# Side-chain substitutions in a minibinder for FlgN

The target is flagellar protein FlgN from Priestia.

Target sequence: MNVQEIQTILEKQVTLHKSLSVIVKEKTNFIIKQDVKALTASLQKEQSHIAAISALETKRIEAMEKSGHAARSIEEIAGSFSEYSILIPFQKQLIDIIQDIKYANDLNNQLLTQSLQLIHTELDLLVPSKRENSFNYTKTNNRSFQSNSIFNSKA

Starting binder sequence: SAIEARKAELMAEVKRLIRRIDRLLDRLVAQVDAELPVAAQEAKANANDAVSPERKRQIRIKRLRLLREALGTVKQILNAADGIYSNLMELIQL

Backbone model:
């Protein structure tokens, strides 16, 4: 009876985590394209999924308490009560999906670093050179050698 | 519950950062869209067929700076999200 309620909650959690995984993996293409609008929409969906998952976690904890298993892990309960062993595959599946999500999130983080570096490089090329106003090597030496030729270079 | 409290803090941070990106997106779209028609109108008023190279460069710089801020904020969200996912995994094992 109570095992079925907990199993139903875990099944909903698996469904939401799978949907979340798709959303996180779809961000890769939006990052490559630097599509901020698509990224924002994806992040909003991600937040909504996390909120729904969190609500289901609360319901699972409440159902465990109603069953007399407050503050016990699924592994602990299944070790003491064999009818709860049916929940173990769902727990393992959720852990595996979350690890996959974290891996995809890390790859997306690395891609963002690359995208930001490309923007930095382009900004360096576009921002007006301060070579007419730069005195770094002029301060090291006098004016005759440094300021005349080097300052007008287009490097 | 310490895990749940930390997760709730990260979720609130993500929500705040998403609102920041949404405002940056509005600025990126609105400023680019507003500047291009104005620049084109200036070119027509000068009997020219094109926006000046300097005007194009300034528009591109502004766009890239806004884009950098938006993508940097996305990166902050991904960092916070990693913490949330760690907390979700820990709660499943509890």
């Amino acid at each position: 009876m109570n095992v079925q309620e907990i199993q139903t909650i875990l099944e909903k959690q698996v469904t939401l985590h799978k949907s979340l995984s798709v959303i996180v993996k779809e961000k890769t293409n939006f990052i490559i394209k630097q599509d901020v609008k698509a990224l924002t929409a994806s992040l909003q969906k991600e937040q909504s999924h996390i909120a729904a998952i969190s609500a289901l976690e609360t319901k699972r904890i409440e159902a465990m308490e109603k069953s007399g298993h407050a503050a016990r892990s699924i592994e602990e309960i299944a070790g003491s009560f064999s009818e709860y062993s049916i929940l173990i595959p769902f727990q393992k599946q959720l852990i595996d999906i979350i690890q996959d999500i974290k891996y995809a999130n890390d790859l997306n983080n690395q891609l963002l670093t690359q995208s930001l570096q490309l923007i930095h490089t382009e900004l360096d090329l576009l921002v007006p050179s301060k070579r007419e106003n730069s005195f770094n090597y002029t301060k090291t030496n006098n004016r005759s050698f440094q300021s005349n030729s080097i300052f007008n270079s287009k490097a | 519950s310490a895990i749940e409290a930390r997760k709730a803090e990260l979720m609130a941070e993500v929500k705040r950062l998403i609102r920041r990106i949404d405002r940056l997106l509005d600025r990126l779209v609105a400023q680019v869209d507003a500047e291009l028609p104005v620049a084109a109108q200036e070119a027509k008023a000068n009997a020219n067929d094109a926006v000046s190279p300097e005007r194009k460069r300034q528009i591109r710089i502004k766009r890239l700076r806004l884009l950098r801020e938006a993508l940097g904020t996305v990166k902050q969200i991904l960092n916070a999200a990693d913490g949330i996912y760690s907390n979700l995994m820990e709660l499943i094992q509890l």

All structures and outcomes here are computed predictions, plausible but untested by experiment.

## 1. K7E+K15R

Had the binder carried K7E+K15R, would it hold the target more firmly?

Prediction: No, about as firmly as before, so the starting design remains the parent sequence. In the binder's first helix, Glu7 keeps lysine's hydrogen bond to target Ser54 but loses the salt bridge to target Glu57. Binder Arg15 rests against target Gln47, which lysine only grazes. The two effects may be small or may cancel.

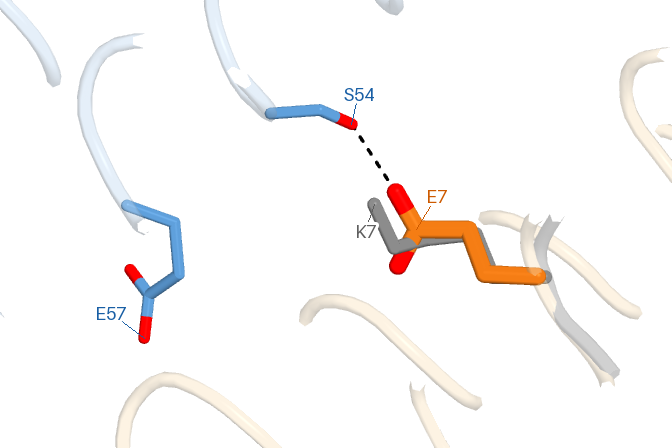
K7E beside target Ser54 and Glu57, with the old side chain gray, the new one orange and target residues blue. Here and below, any dashes link polar atoms that lie close in one sampled model; the text goes by what most predictions agree on, which may be fewer bonds.

## 2. L91H

Would the L91H mutant be a stronger or a weaker candidate for binding?

Prediction: Much weaker, it seems. Near the end of the binder's second helix, Leu91 lies against target Glu57, and its backbone hydrogen-bonds to target Arg60. Histidine keeps only the Glu57 contact, and the binder docks differently. A polar ring may fit this spot less well than leucine.

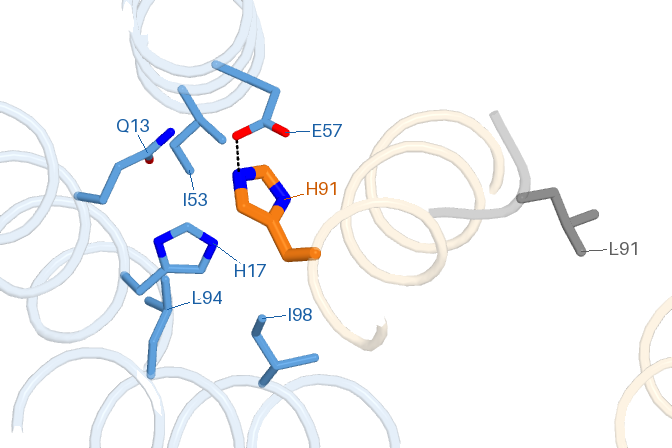
L91H near target His17, Ile53 and Glu57, with the old binder laid onto the new pose.

## 3. L25F

Does L25F weaken or strengthen the binder's grip?

Prediction: Neither, the grip is essentially unchanged, and the parent sequence stays. Leucine and phenylalanine both meet target Val36 and Lys37 from the binder's first helix, so the larger ring finds no new partner.

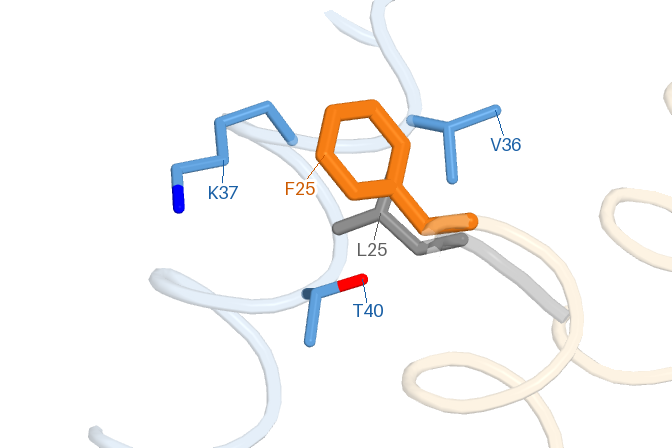
L25F beside target Val36, Lys37 and Thr40.

## 4. L78F+I84E

Is L78F+I84E a neutral change as far as binding goes?

Prediction: No, it is highly detrimental. In the parent's second helix, Leu78 contacts target Asn105, Asn108, Asn109 and Leu112, while binder Ile84 meets target Ile50. The mutant cannot be placed reliably, so its contacts are unknown. A charge beside Ile50 could be costly, but this pair does not separate the substitutions.

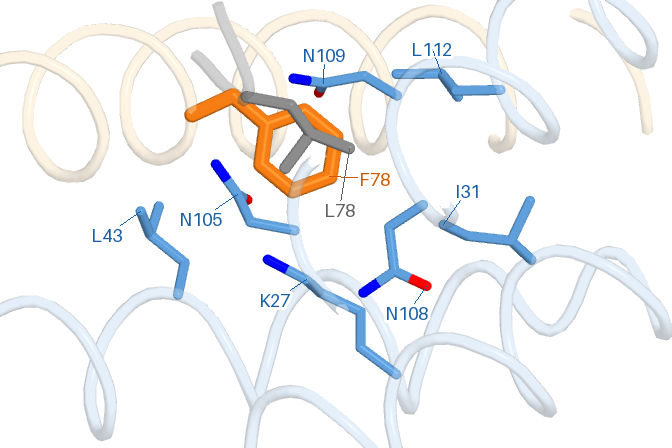
L78F with target Asn105, Asn108, Asn109 and Leu112.

## 5. K7H+L91H

With K7H+L91H, would the binder hold on more firmly?

Prediction: No, far less firmly. The binder adopts another pose, in which its His7 gives up target Ser54 and Glu57 and merely brushes target Asn109. Binder His91 again lacks the backbone bond to target Arg60. L91H alone does similar harm, so it may be explanation enough.

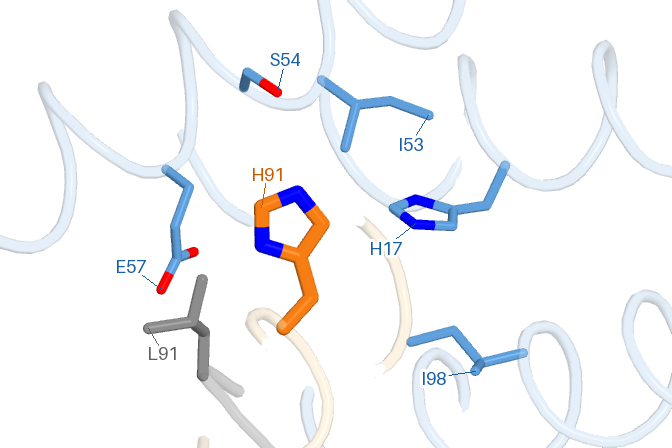
L91H with target His17, Ile53, Ser54 and Glu57.

## 6. L88H

Would L88H make a stronger or a weaker candidate?

Prediction: Far weaker, it seems. Leu88, on the binder's second helix, lightly touches target His17, Ile53, Glu57 and Ile98. Histidine presses against target Ile98 and Ile101, the pose shifts, and binder Lys7 loses its polar bonds. These largely hydrophobic surroundings probably suit a polar ring poorly.

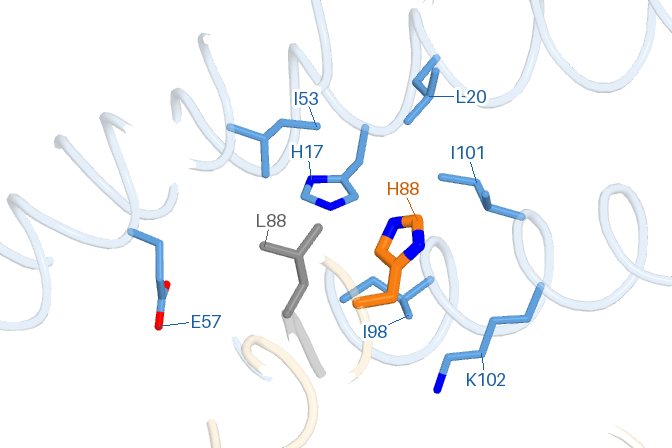
L88H among target His17, Ile53, Ile98 and Ile101.

## 7. K7Y+L94F

Does K7Y+L94F loosen or tighten the grip on FlgN?

Prediction: It loosens it greatly. Binder Tyr7 finds no lasting partner to replace target Ser54 and Glu57. At the binder's tail, Phe94 leans on target Ser73 but lacks leucine's backbone hydrogen bond to it. The pose shifts, and either loss could be responsible.

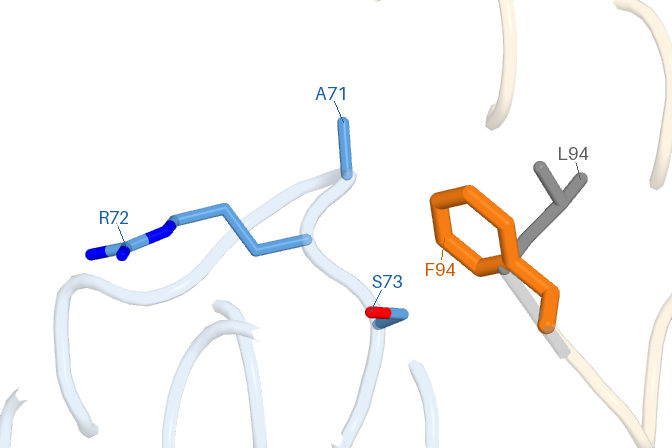
L94F beside target Ala71, Arg72 and Ser73.

## 8. L91Q+Q93R

Is L91Q+Q93R neutral for binding?

Prediction: No, it is severely detrimental, and no dependable docking emerges. Late in the parent's second helix, Leu91 meets target Glu57 and Arg60, and binder Gln93 meets target Ile95. A polar replacement at binder position 91 again accompanies a large loss, though Q93R may contribute.

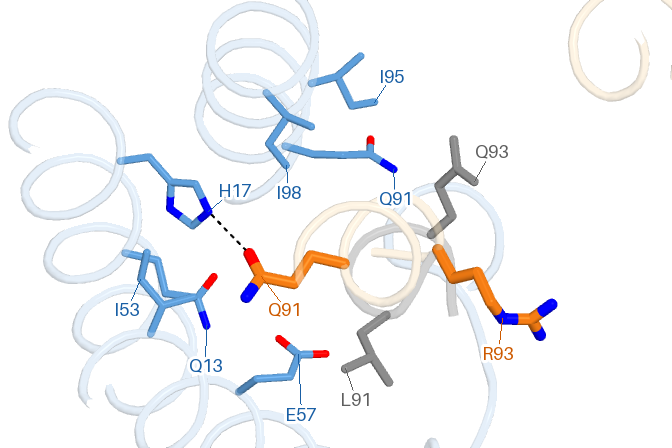
L91Q+Q93R with target Ile53, Glu57, Gln91 and Ile95.

## 9. L78F+L91A

Had the binder carried L78F+L91A, would it hold FlgN more firmly?

Prediction: Yes, more firmly, and this mutant becomes the parent sequence. Binder Phe78 keeps leucine's partners and also reaches target Lys27, Ile31 and Leu43, suggesting that the ring fills spare room between target helices. Binder Ala91 loses target Glu57 and Arg60. The contacts point to Phe78 as the source of the gain, although this pair cannot establish that.

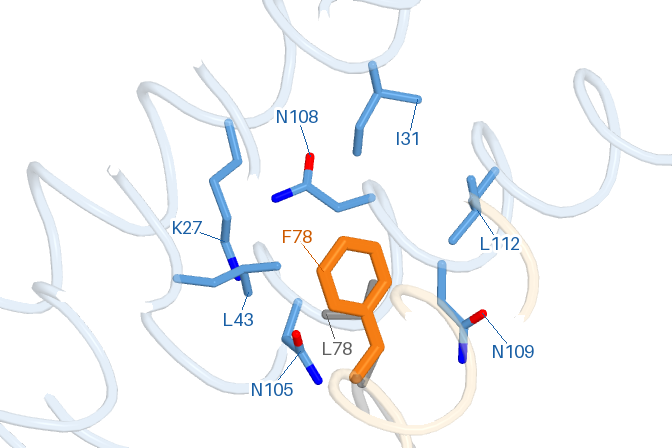
L78F among target Lys27, Ile31, Leu43 and Leu112.

## 10. A91L

Would the A91L mutant be a stronger or a weaker candidate?

Prediction: Stronger, it seems, and it becomes the parent sequence. The restored binder Leu91 regains target Glu57 and the backbone bond to target Arg60. Binder Ser1, Ile3 and Glu4 also settle against the target loop from Ala70 to Arg72. Only L78F now differs from the start, which isolates its benefit and implicates I84E in mutant 4.

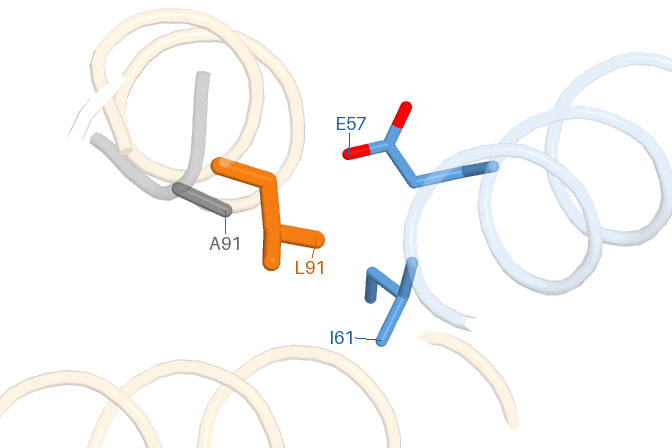
A91L beside target Glu57 and Ile61.

## 11. L28A

Does L28A weaken or strengthen the grip?

Prediction: It weakens it. In this parent sequence, Leu28 on the first helix rests against target Thr40. Alanine, probably too short to reach, makes no lasting contact. Other contacts along the binder's helix also go, including that of its Leu25 with target Gln47.

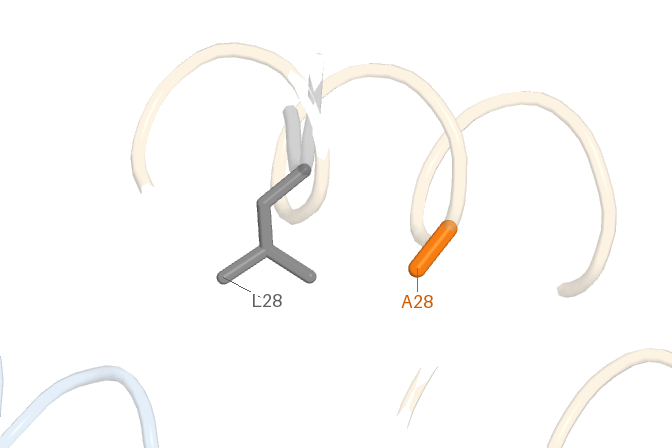
L28A with the old binder laid onto the new pose and no target residue close enough to draw.

## 12. L67Y+R68Q

Is L67Y+R68Q a neutral change for binding?

Prediction: Yes, neutral, and it is not carried forward. On the binder's second helix, Tyr67 keeps target Val36 and adds target Gln34 and Ile119, while binder Gln68 trades target Leu123 for Ile119. Losses elsewhere, such as binder Leu71 leaving target Val36, may offset the additions.

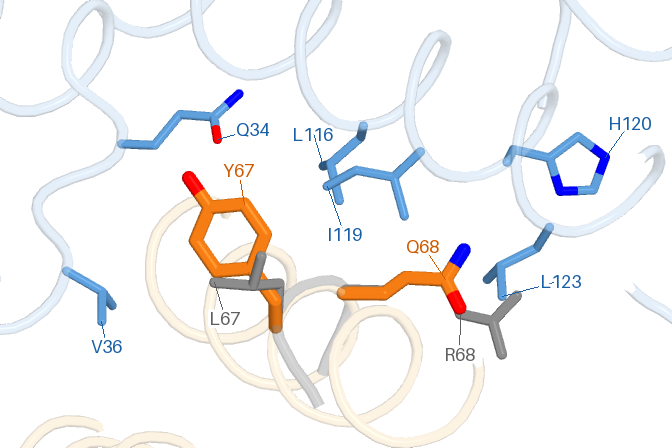
L67Y+R68Q near target Gln34, Val36, Ile119 and Leu123.

## 13. K7E

With K7E alone, would the current parent hold on more firmly?

Prediction: No, far less firmly. Binder Lys7 now touches target Ile61 and hydrogen-bonds to the backbone of target Ala70. Glutamate bonds to target Ser54 instead, and the binder's first residues lose contacts with the target loop. The same substitution is tolerated in mutant 1, alongside K15R, perhaps because that parent does not rely on these loop contacts.

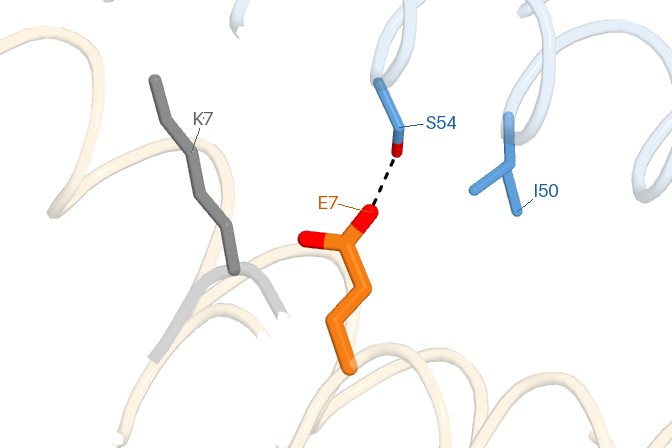
K7E near target Ile50 and Ser54, with the old binder laid onto the new pose.

## 14. R57A+L94Y

Would R57A+L94Y give a stronger or a weaker candidate?

Prediction: Weaker, it seems. Position 57 on the binder's second helix exchanges target Leu126 for Ile150 and Phe151. Binder Tyr94 replaces glancing contacts with a backbone bond to target Arg60 and contact with target Ile61. However, binder Lys7 loses Ile61, and binder Val32 leaves target Val36 and Lys37. Neither substitution can be singled out.

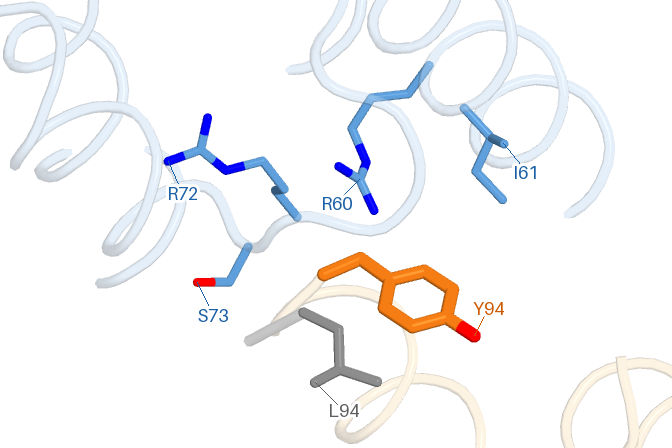
L94Y beside target Arg60, Ile61, Arg72 and Ser73.

## 15. I84R

Does I84R weaken or strengthen the hold on the target?

Prediction: It weakens it sharply. Binder Arg84 still meets target Ile50, but the pose shifts and binder Ser1 and Ile3 lose their target loop contacts. Together with mutant 4, this suggests that the hydrophobic patch accepts neither charge well.

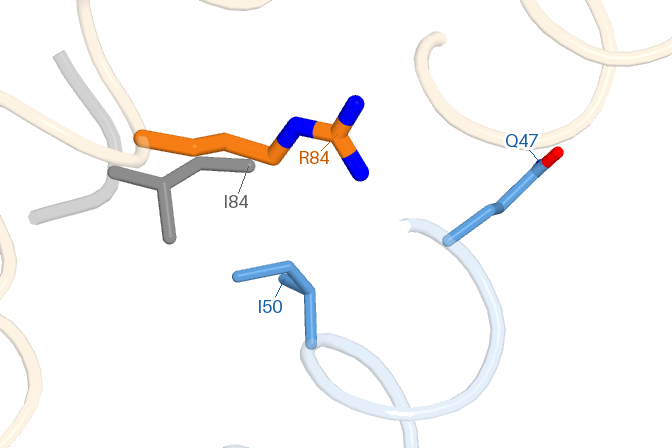
I84R beside target Gln47 and Ile50.

## 16. L64A+K75R

Is L64A+K75R neutral as far as binding goes?

Prediction: Yes, neutral, so the parent sequence stands. On the binder's second helix, Ala64 keeps target Leu123 but loses Ile119 and Glu122. Binder Arg75 drops lysine's hydrogen bonds to target Asn109 and Thr113, keeps target Leu112 and adds Leu116. The contacts do not explain why these losses cost so little.

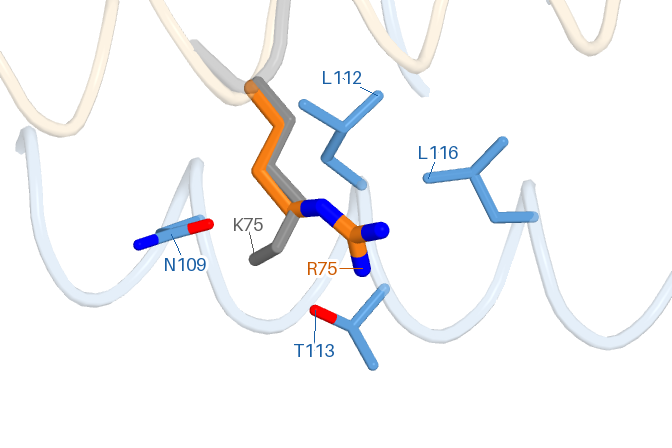
K75R among target Asn109, Leu112, Thr113 and Leu116.

## 17. N79Q+M89V

Had the binder carried N79Q+M89V, would it hold on more firmly?

Prediction: No, about as firmly as before, and the pair is not kept. On the binder's second helix, Gln79 loses asparagine's hydrogen bond to target Asn109. Binder Val89 retains target Ile98 but lacks methionine's reach to target Ile95, Gln99 and Lys102. Those contacts appear dispensable here.

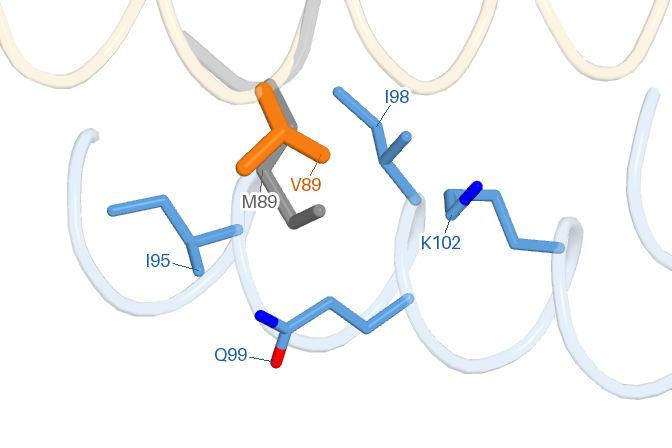
M89V near target Ile95, Ile98, Gln99 and Lys102.

## What does FlgN want from a binder?

The best design is mutant 10, the starting sequence with L78F alone, which is predicted to bind far better than the start.

Final binder sequence: SAIEARKAELMAEVKRLIRRIDRLLDRLVAQVDAELPVAAQEAKANANDAVSPERKRQIRIKRLRLLREALGTVKQIFNAADGIYSNLMELIQL

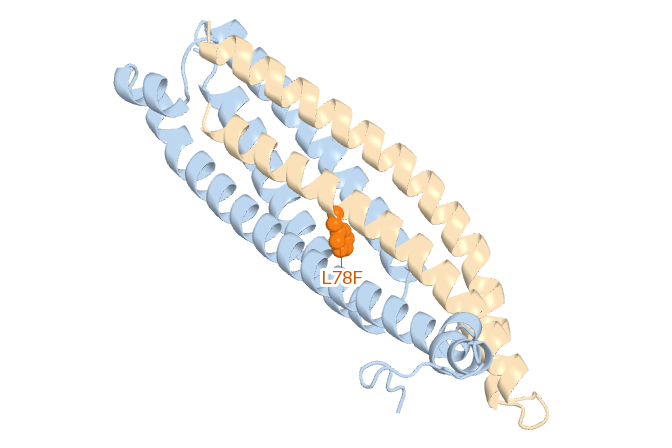
The final complex, with the target pale blue, the binder pale orange and the L78F side chain as orange spheres.

The predictions favor a long, mostly hydrophobic binder face with phenylalanine at position 78, where it reaches target Lys27, Ile31, Leu43 and Leu112. They also favor nonpolar side chains further along that helix: binder Ile84 against target Ile50, Leu88 against target Ile53, and Leu91 alongside target Glu57. On the binder's first helix, they favor leucine's reach at position 28 and, with Phe78 present, lysine at position 7 to bond with the target loop.

Binder positions 25, 64, 67, 68, 75, 79 and 89 tolerate the replacements tried, mostly in pairs, without predicted gain. The changes to avoid in the binder, on these predictions, are a charge at 84, histidine at 88, a polar or very small side chain at 91, alanine at 28, and glutamate at 7 in the final design.